# Side-chain swaps in a minibinder against a Solanum TF-B3 domain-containing protein

The target is a TF-B3 domain-containing protein from Solanum.

Target sequence: MTTHSAHVQGHQMIKKTVTQFERSTKLLVLPFAIALEYVFRHLMKEMVQLVEKGNILCVQLWDVTDDNNHKNYENTYVVKMEPCEDYAIYCDDLFENCELSYGDEIEIYWDSNTNNFKFKLIN

Starting minibinder sequence: MSISKEELLKIMEYVEKAAKKEGKAYFNLLAFLLKKLRKKGTEEAFEEARELLKHFLPQLEAYYKKKGDKEMVEKFKEYQKKVNQ

The predicted pose of the binder on its target:
């Protein structure tokens, strides 16, 4: 299982293992149902429509793995994968700075209070 | 790696051009990644490009099948065989 979701009070967590495809593309895949339920519900309709048409959506991602050193990545994009129904987060800087590799365990969620993604490298 | 460097470069360039014409951010991103690897030109970059194409080519085949473009479907089937040999 490469992608899981878990409900934690106040946030809907996506737990997953980084795949070789994700490492090669610098994408973190969001399965269709998870993207709809945990991310798109919190976005303005116009933003969702842009992604659905195959355009990028620029967002921020905060790496909060280290409580004492949060890192912000403003060049983070959500895209609709083709031809499948899934979505993905592209963040080249995250993969470089965390040295994410195939098999790494991560947590991701959309924080509707700050309107960005939060990311944790678990191990 | 069984595919020749020259054949891989040819496939990469074709895929990059085809993908960019579709106007989809996903395809543009993958085409950009292929271009970076092609320009880098190291043996490691070509192996990474081959791995990326193993995923990207089936997606392109399925995309063109959905559009009803039989010529492109056959083209990307051909490229998949070459990349996977």
């Amino acid at each position: 299982m490469t992608t899981h979701s878990a409900h934690v009070q106040g946030h809907q967590m996506i737990k997953k293992t980084v795949t070789q495809f994700e490492r090669s593309t610098k994408l973190l895949v969001l399965p269709f149902a998870i993207a709809l339920e945990y991310v798109f519900r919190h976005l303005m309709k116009e933003m969702v429509q842009l992604v659905e048409k195959g355009n990028i959506l620029c967002v921020q991602l905060w790496d909060v793995t280290d409580d004492n050193n949060h890192k912000n990545y403003e060049n983070t994009y959500v895209v609709k994968m083709e031809p499948c129904e899934d979505y993905a987060i592209y963040c080249d800087d995250l993969f470089e700075n965390c040295e994410l590799s195939y098999g790494d365990e991560i947590e991701i969620y959309w924080d509707s209070n700050t309107n960005n993604f939060k990311f944790k490298l678990i191990n | 790696m069984s595919i020749s460097k020259e054949e891989l470069l040819k496939i990469m360039e074709y895929v990059e051009k085809a993908a960019k014409k579709e106007g989809k951010a996903y395809f543009n991103l993958l085409a950009f990644l292929l271009k970076k690897l092609r320009k880098k030109g190291t043996e490691e970059a070509f192996e990474e490009a081959r791995e990326l194409l193993k995923h990207f080519l089936p997606q392109l085949e399925a995309y063109y099948k959905k559009k009803g473009d039989k010529e492109m479907v056959e083209k990307f089937k051909e490229y998949q065989k070459k990349v996977n040999q």

All structures and changes in binding described here are predictions, not measurements.

## 1. Leucine 29 to methionine and leucine 30 to tyrosine

In the binder's second helix, Leu29 rests against target Tyr90 and Leu30 against target Thr25. Our model suggests that swapping them for methionine and tyrosine greatly hinders recognition of the target. No reliable binding arrangement emerges, so neither swap can be singled out, and the starting design remains the parent sequence.

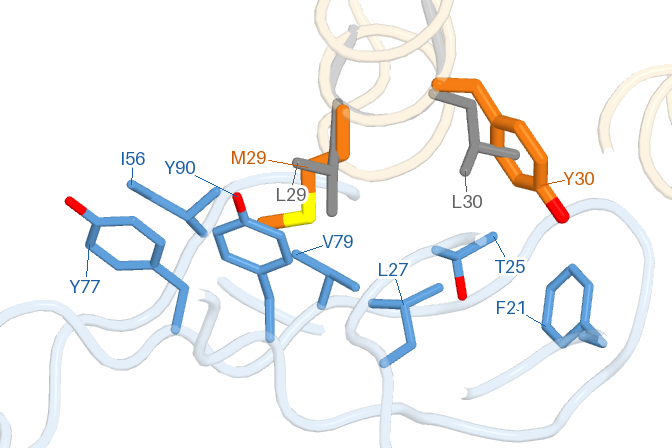
Leucine 29 to methionine and leucine 30 to tyrosine, overlaid on the parent's pose near target Thr25 and Tyr90, with old side chains gray, new ones orange and target residues blue. These views use one predicted model apiece and draw its polar contacts as dashes; the text counts only contacts that most of the models share.

## 2. Tyrosine 26 to asparagine and histidine 55 to phenylalanine

Binder Tyr26, in the second helix, lies against target Leu27, Met81 and Glu82, while His55, in the third, meets target Phe21. With asparagine and phenylalanine in their places, predicted binding falls sharply. The complex is too uncertain to show which swap matters, and both are dropped.

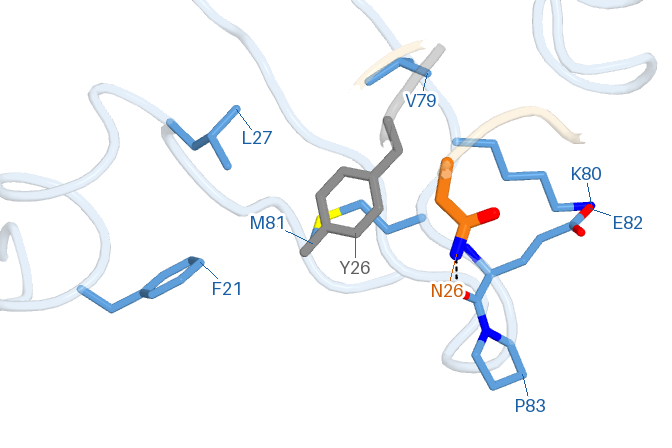
Tyrosine 26 to asparagine, with target Leu27, Met81 and Glu82.

## 3. Glycine 23 to valine

Gly23, in the binder loop before the second helix, only grazes target Gly54. With valine here, the binder is expected to grip the target far worse. The variant has no dependable pose and is discarded. The loop may need a backbone shape that glycine adopts more easily than branched valine.

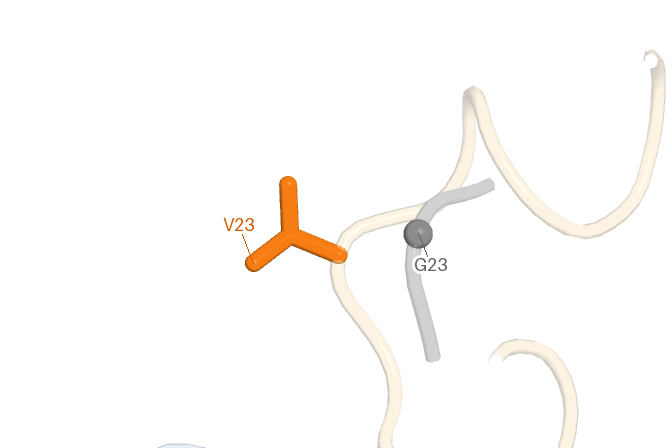
Glycine 23 to valine, with no target residue close enough to draw.

## 4. Glutamine 59 to tyrosine

From the binder's third helix, Gln59 brushes target Phe21, Met81, Glu82 and Pro83. The tyrosine variant's engagement with the target likely fades severely. Its placement is uncertain, perhaps because the large ring lacks room, and Gln59 stays.

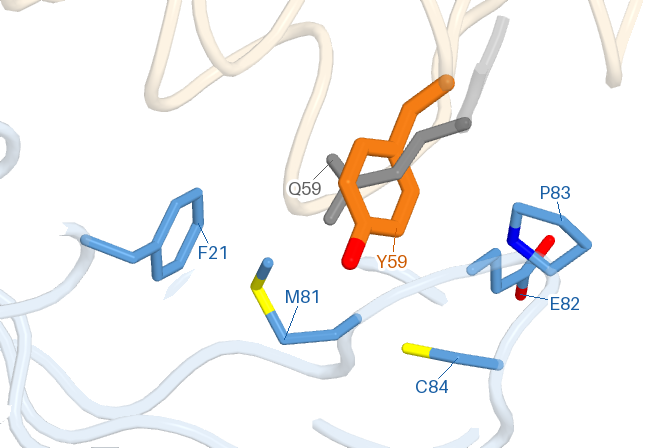
Glutamine 59 to tyrosine, near target Phe21, Met81, Glu82 and Pro83.

## 5. Tyrosine 14 to phenylalanine and leucine 60 to methionine

Neither Tyr14, in the binder's first helix, nor Leu60, in its third, touches the target consistently. The doubly swapped variant's predicted binding parallels that of the parent sequence. Both new side chains stay off the interface, and although binder Leu52 now meets target Thr25, the pair is not kept.

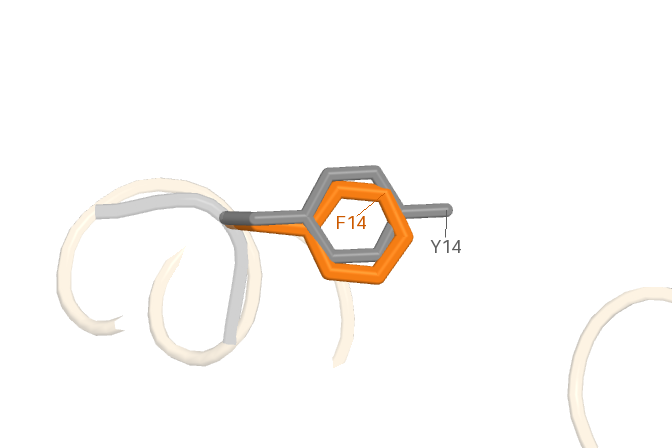
Tyrosine 14 to phenylalanine, with no target residue within drawing range.

## 6. Glutamine 59 to phenylalanine

Phenylalanine replaces binder Gln59 at its light contact with target Phe21 and Met81 through Pro83. The computed verdict is strongly unfavorable. Again no credible pose appears, and the swap is dropped. Since phenylalanine lacks tyrosine's hydroxyl, the ring itself is the likelier problem.

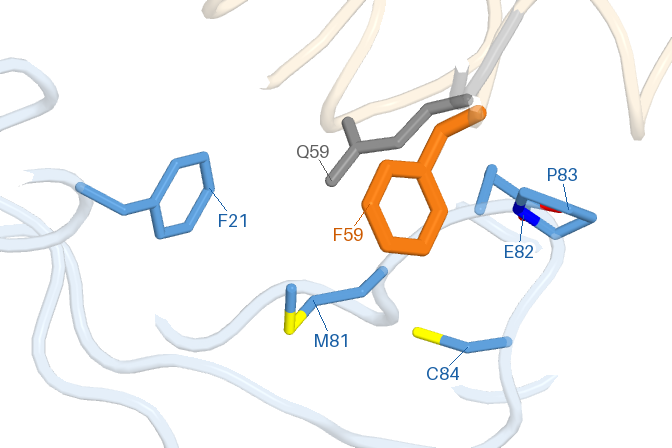
Glutamine 59 to phenylalanine, overlaid on the parent's pose beside target Phe21 and Pro83.

## 7. Leucine 33 to histidine

Leu33, in the binder's second helix, leans on target Thr25. Our model suggests that histidine here enhances recognition of the target. His33 contacts target Lys26 and Asp92 and hydrogen-bonds to Tyr90, while binder Leu29 gains target Val79. A polar ring plausibly suits these polar neighbors better than leucine does. This variant becomes the parent sequence.

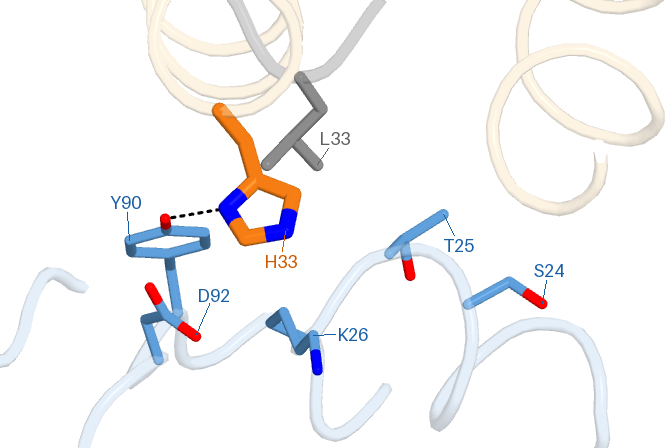
Leucine 33 to histidine, among target Thr25, Lys26, Tyr90 and Asp92.

## 8. Tyrosine 26 to asparagine

Binder Tyr26, now covering target Leu27, Val79, Met81 and Glu82, is swapped alone. Predicted binding drops steeply. Asn26 keeps Met81 and Glu82 and hydrogen-bonds to the Glu82 backbone, but loses Leu27 and Val79. Binder Ala25 shifts from target Asn55 and Ile56 to Val79, and binder Glu48 approaches the like-charged target Glu96. The hydrogen bond apparently cannot replace the ring's hydrophobic coverage, so Tyr26 stays.

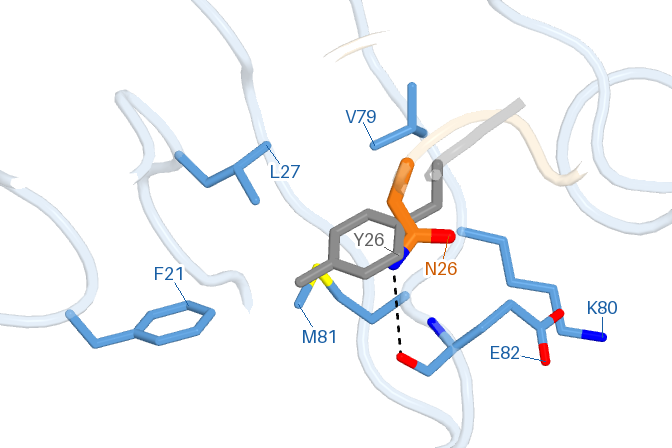
Tyrosine 26 to asparagine, with target Leu27, Val79, Met81 and Glu82.

## 9. Lysine 66 to alanine

Lys66, in the binder's third helix, just reaches target Pro83. With alanine, the binder is modelled to grip about the same. Ala66 makes no lasting contact, suggesting that the lysine contributes little. The parent sequence is unchanged.

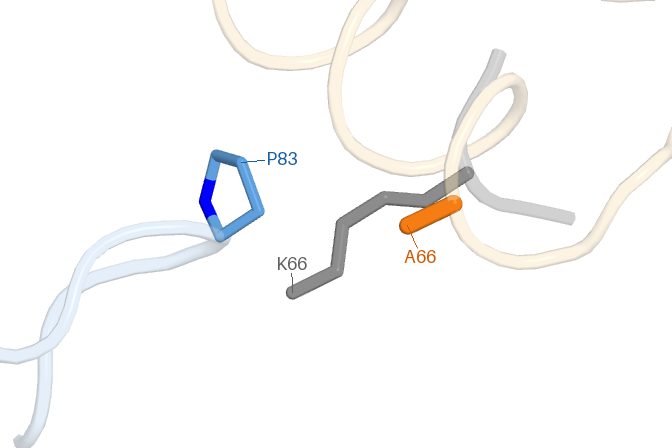
Lysine 66 to alanine, beside target Pro83.

## 10. Glutamine 59 to histidine

In the current parent sequence, Gln59 sits against target Phe21. The histidine variant's engagement likely remains steady. His59 preserves that contact, and binder Ala25 picks up target Val79. This smaller, polar ring seems to fit where phenylalanine and tyrosine do not, but it is not adopted.

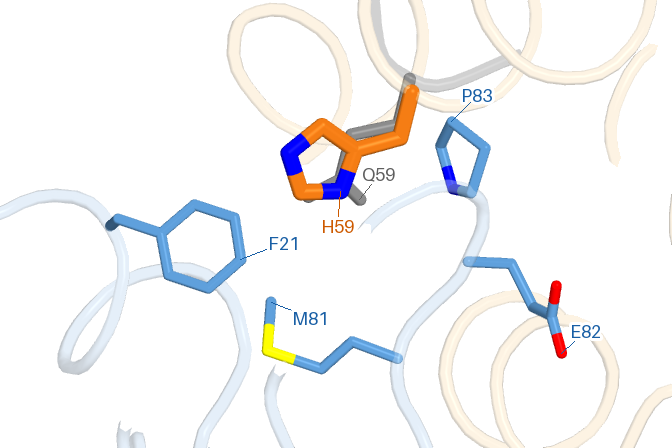
Glutamine 59 to histidine, near target Phe21 and Pro83.

## 11. Alanine 25 to glycine

Ala25, at the start of the binder's second helix, touches target Asn55 and Ile56. The glycine variant is predicted to outperform the parent sequence. Gly25 forms a backbone-to-backbone hydrogen bond with target Gly54, as Ala25 does in the starting design. Removing the methyl group may let the two backbones settle together more readily. Gly25 joins His33 in the parent sequence.

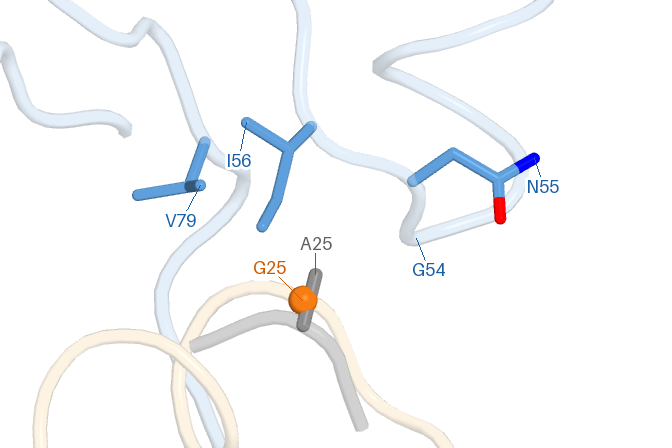
Alanine 25 to glycine, with target Gly54, Asn55 and Ile56.

## 12. Glutamine 59 to tyrosine

Binder Gln59, still against target Phe21, is swapped for tyrosine in the updated parent sequence. The modelled effect on binding is highly unfavorable. Tyr59 reaches target Phe21 and Met81, but binder Phe27 loses target Glu82. The ring may gain its contact by displacing the neighboring interface, and it is rejected.

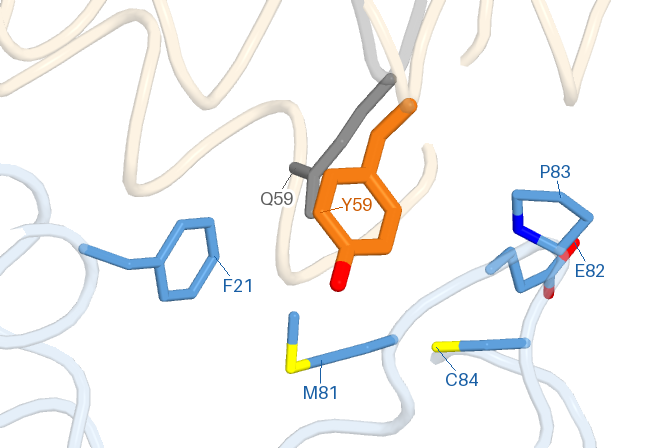
Glutamine 59 to tyrosine, beside target Phe21, Met81 and Glu82.

## 13. Tyrosine 26 to asparagine

With Gly25 beside it, binder Tyr26 still spans target Leu27, Val79, Met81 and Glu82. Our model suggests that asparagine severely hinders recognition. No trustworthy pose results, consistent with a need for the large ring, which is retained.

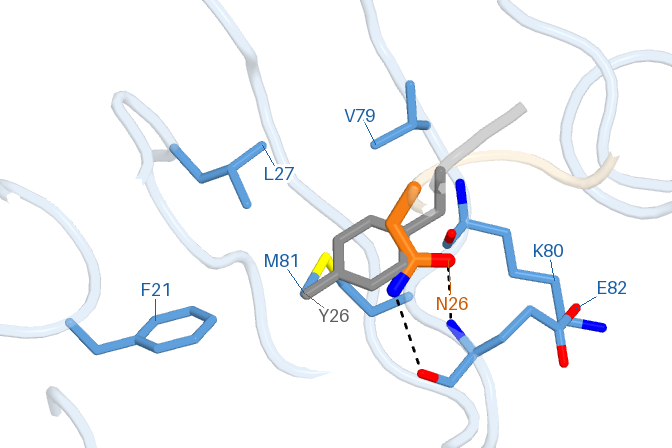
Tyrosine 26 to asparagine, near target Leu27, Val79 and Met81.

## 14. Glutamine 59 to alanine

This swap shortens the binder side chain that meets target Phe21. Predicted binding stays put. Ala59 only skims target Glu82 and Pro83, while binder Leu52 gains target Thr25. The contact with Phe21 from this position thus looks dispensable, and excess bulk seems the greater risk. The parent sequence keeps Gln59.

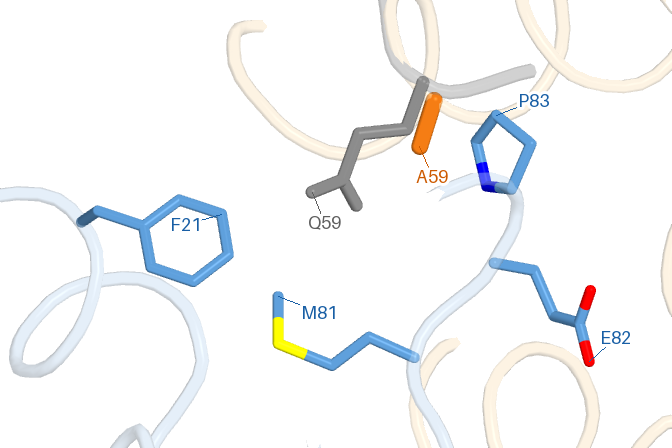
Glutamine 59 to alanine, with target Phe21, Glu82 and Pro83.

## 15. Lysine 36 to tyrosine

Lys36, in the binder's second helix, forms a salt bridge with target Asp92. With tyrosine, the binder is predicted to grip much less well. The pose becomes unreliable, and Lys36 stays. Loss of the charge pair is a likely cause, though the ring's bulk may contribute.

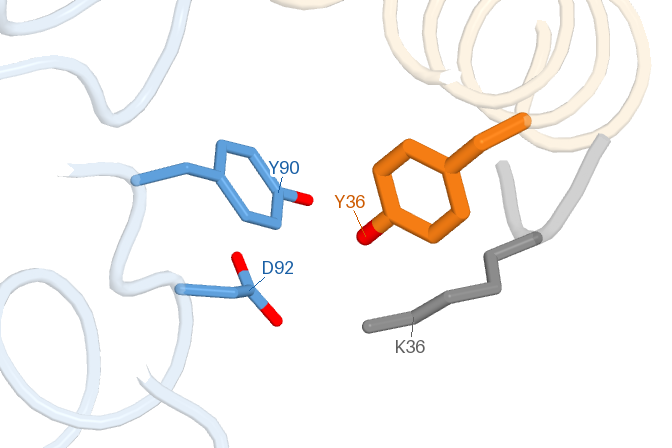
Lysine 36 to tyrosine, near target Tyr90 and Asp92.

## 16. Tyrosine 26 to proline and leucine 29 to tyrosine

Binder Tyr26 covers target Leu27, Val79, Met81 and Glu82, and binder Leu29 nestles among target Ile56, Tyr77, Val79 and Tyr90. With both swaps, engagement likely fades drastically. The variant cannot be placed with confidence and is discarded. Proline removes the aromatic ring and tyrosine may overfill the leucine's site, but their effects cannot be separated.

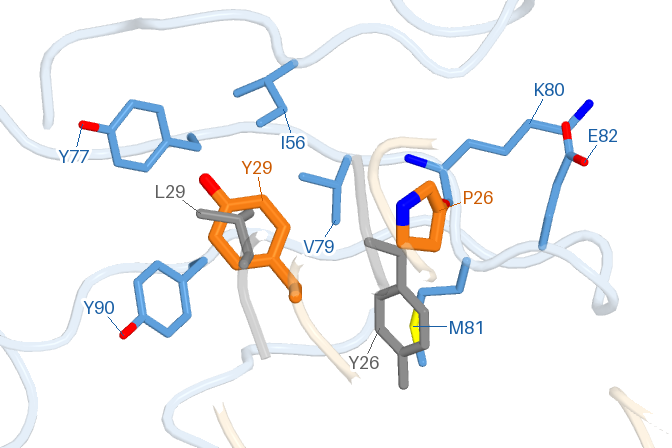
Tyrosine 26 to proline and leucine 29 to tyrosine, with target Ile56, Tyr77, Val79, Met81 and Tyr90.

## 17. Glutamate 13 to aspartate and leucine 30 to glutamine

Glu13, in the binder's first helix, has no persistent target contact, whereas Leu30 lies on target Thr25. In predicted binding, the double variant surpasses the parent sequence. Asp13 remains off the interface. Gln30 keeps the Thr25 contact and hydrogen-bonds to its backbone, and binder His33 and Leu52 also meet Thr25. The amide's hydrogen bond is a plausible explanation, although neither swap is tested alone. Both are carried forward.

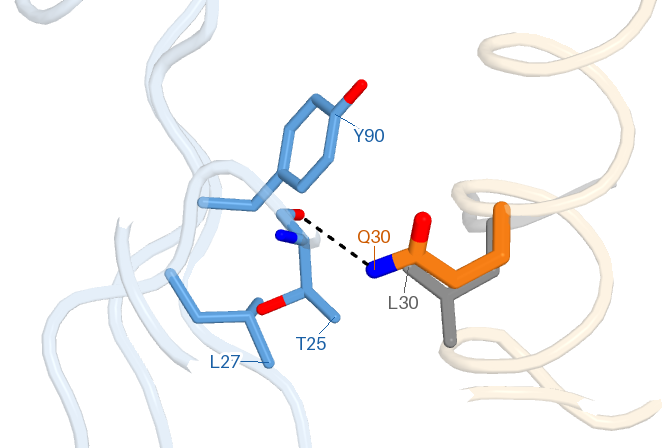
Leucine 30 to glutamine, with target Thr25, Leu27 and Tyr90.

## 18. Phenylalanine 32 to methionine

Phe32, in the binder's second helix, makes no regular contact with the target. The computed effect of methionine is neutral. Met32 reaches target Tyr90, and binder Tyr63 meets target Pro83. The contacts do not explain why no benefit follows, and the swap is not kept.

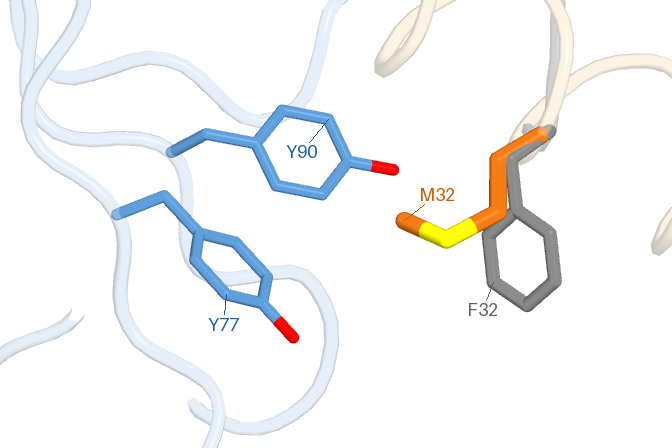
Phenylalanine 32 to methionine, beside target Tyr77 and Tyr90.

## 19. The best design and what the target favors

The best design is variant 17, which carries Asp13, Gly25, Gln30 and His33. Its interface is modelled confidently, and its predicted binding is far better than that of the starting design.

Final sequence: MSISKEELLKIMDYVEKAAKKEGKGYFNLQAFHLKKLRKKGTEEAFEEARELLKHFLPQLEAYYKKKGDKEMVEKFKEYQKKVNQ

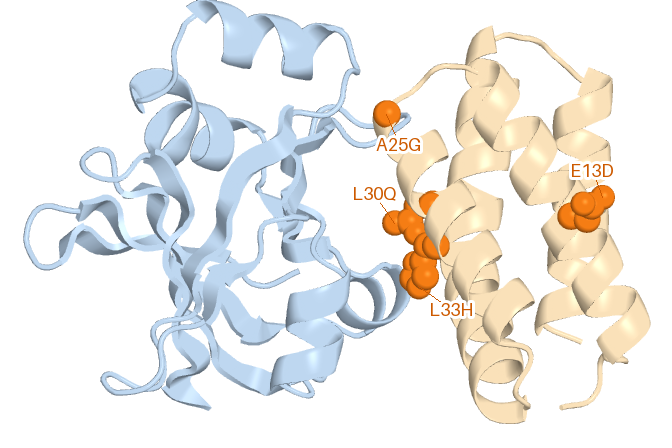
The final complex, with the target pale blue, the binder pale orange and side chains that differ from the start as orange spheres.

The predictions favor an interface carried by the binder's second helix, with hydrophobic residues at its center. Binder Tyr26 supplies a large ring over target Leu27, Val79, Met81 and Glu82. Binder Leu29 sits among target Ile56, Tyr77, Val79 and Tyr90, although it is never swapped alone. Beside them, glycine is preferred at binder position 25, where the backbone bonds to target Gly54.

Around this center, the predictions favor polar side chains: His33 by target Thr25 and Lys26, the positive Lys36 opposite target Asp92 and, less certainly, Gln30 bonded to the backbone of target Thr25. The third helix adds contacts with target Phe21 and Pro83, and its position 59 accepts glutamine, histidine or alanine.

The swaps to avoid, on these predictions, are phenylalanine or tyrosine at binder position 59, asparagine at 26, tyrosine at 36 and valine in place of the loop's Gly23.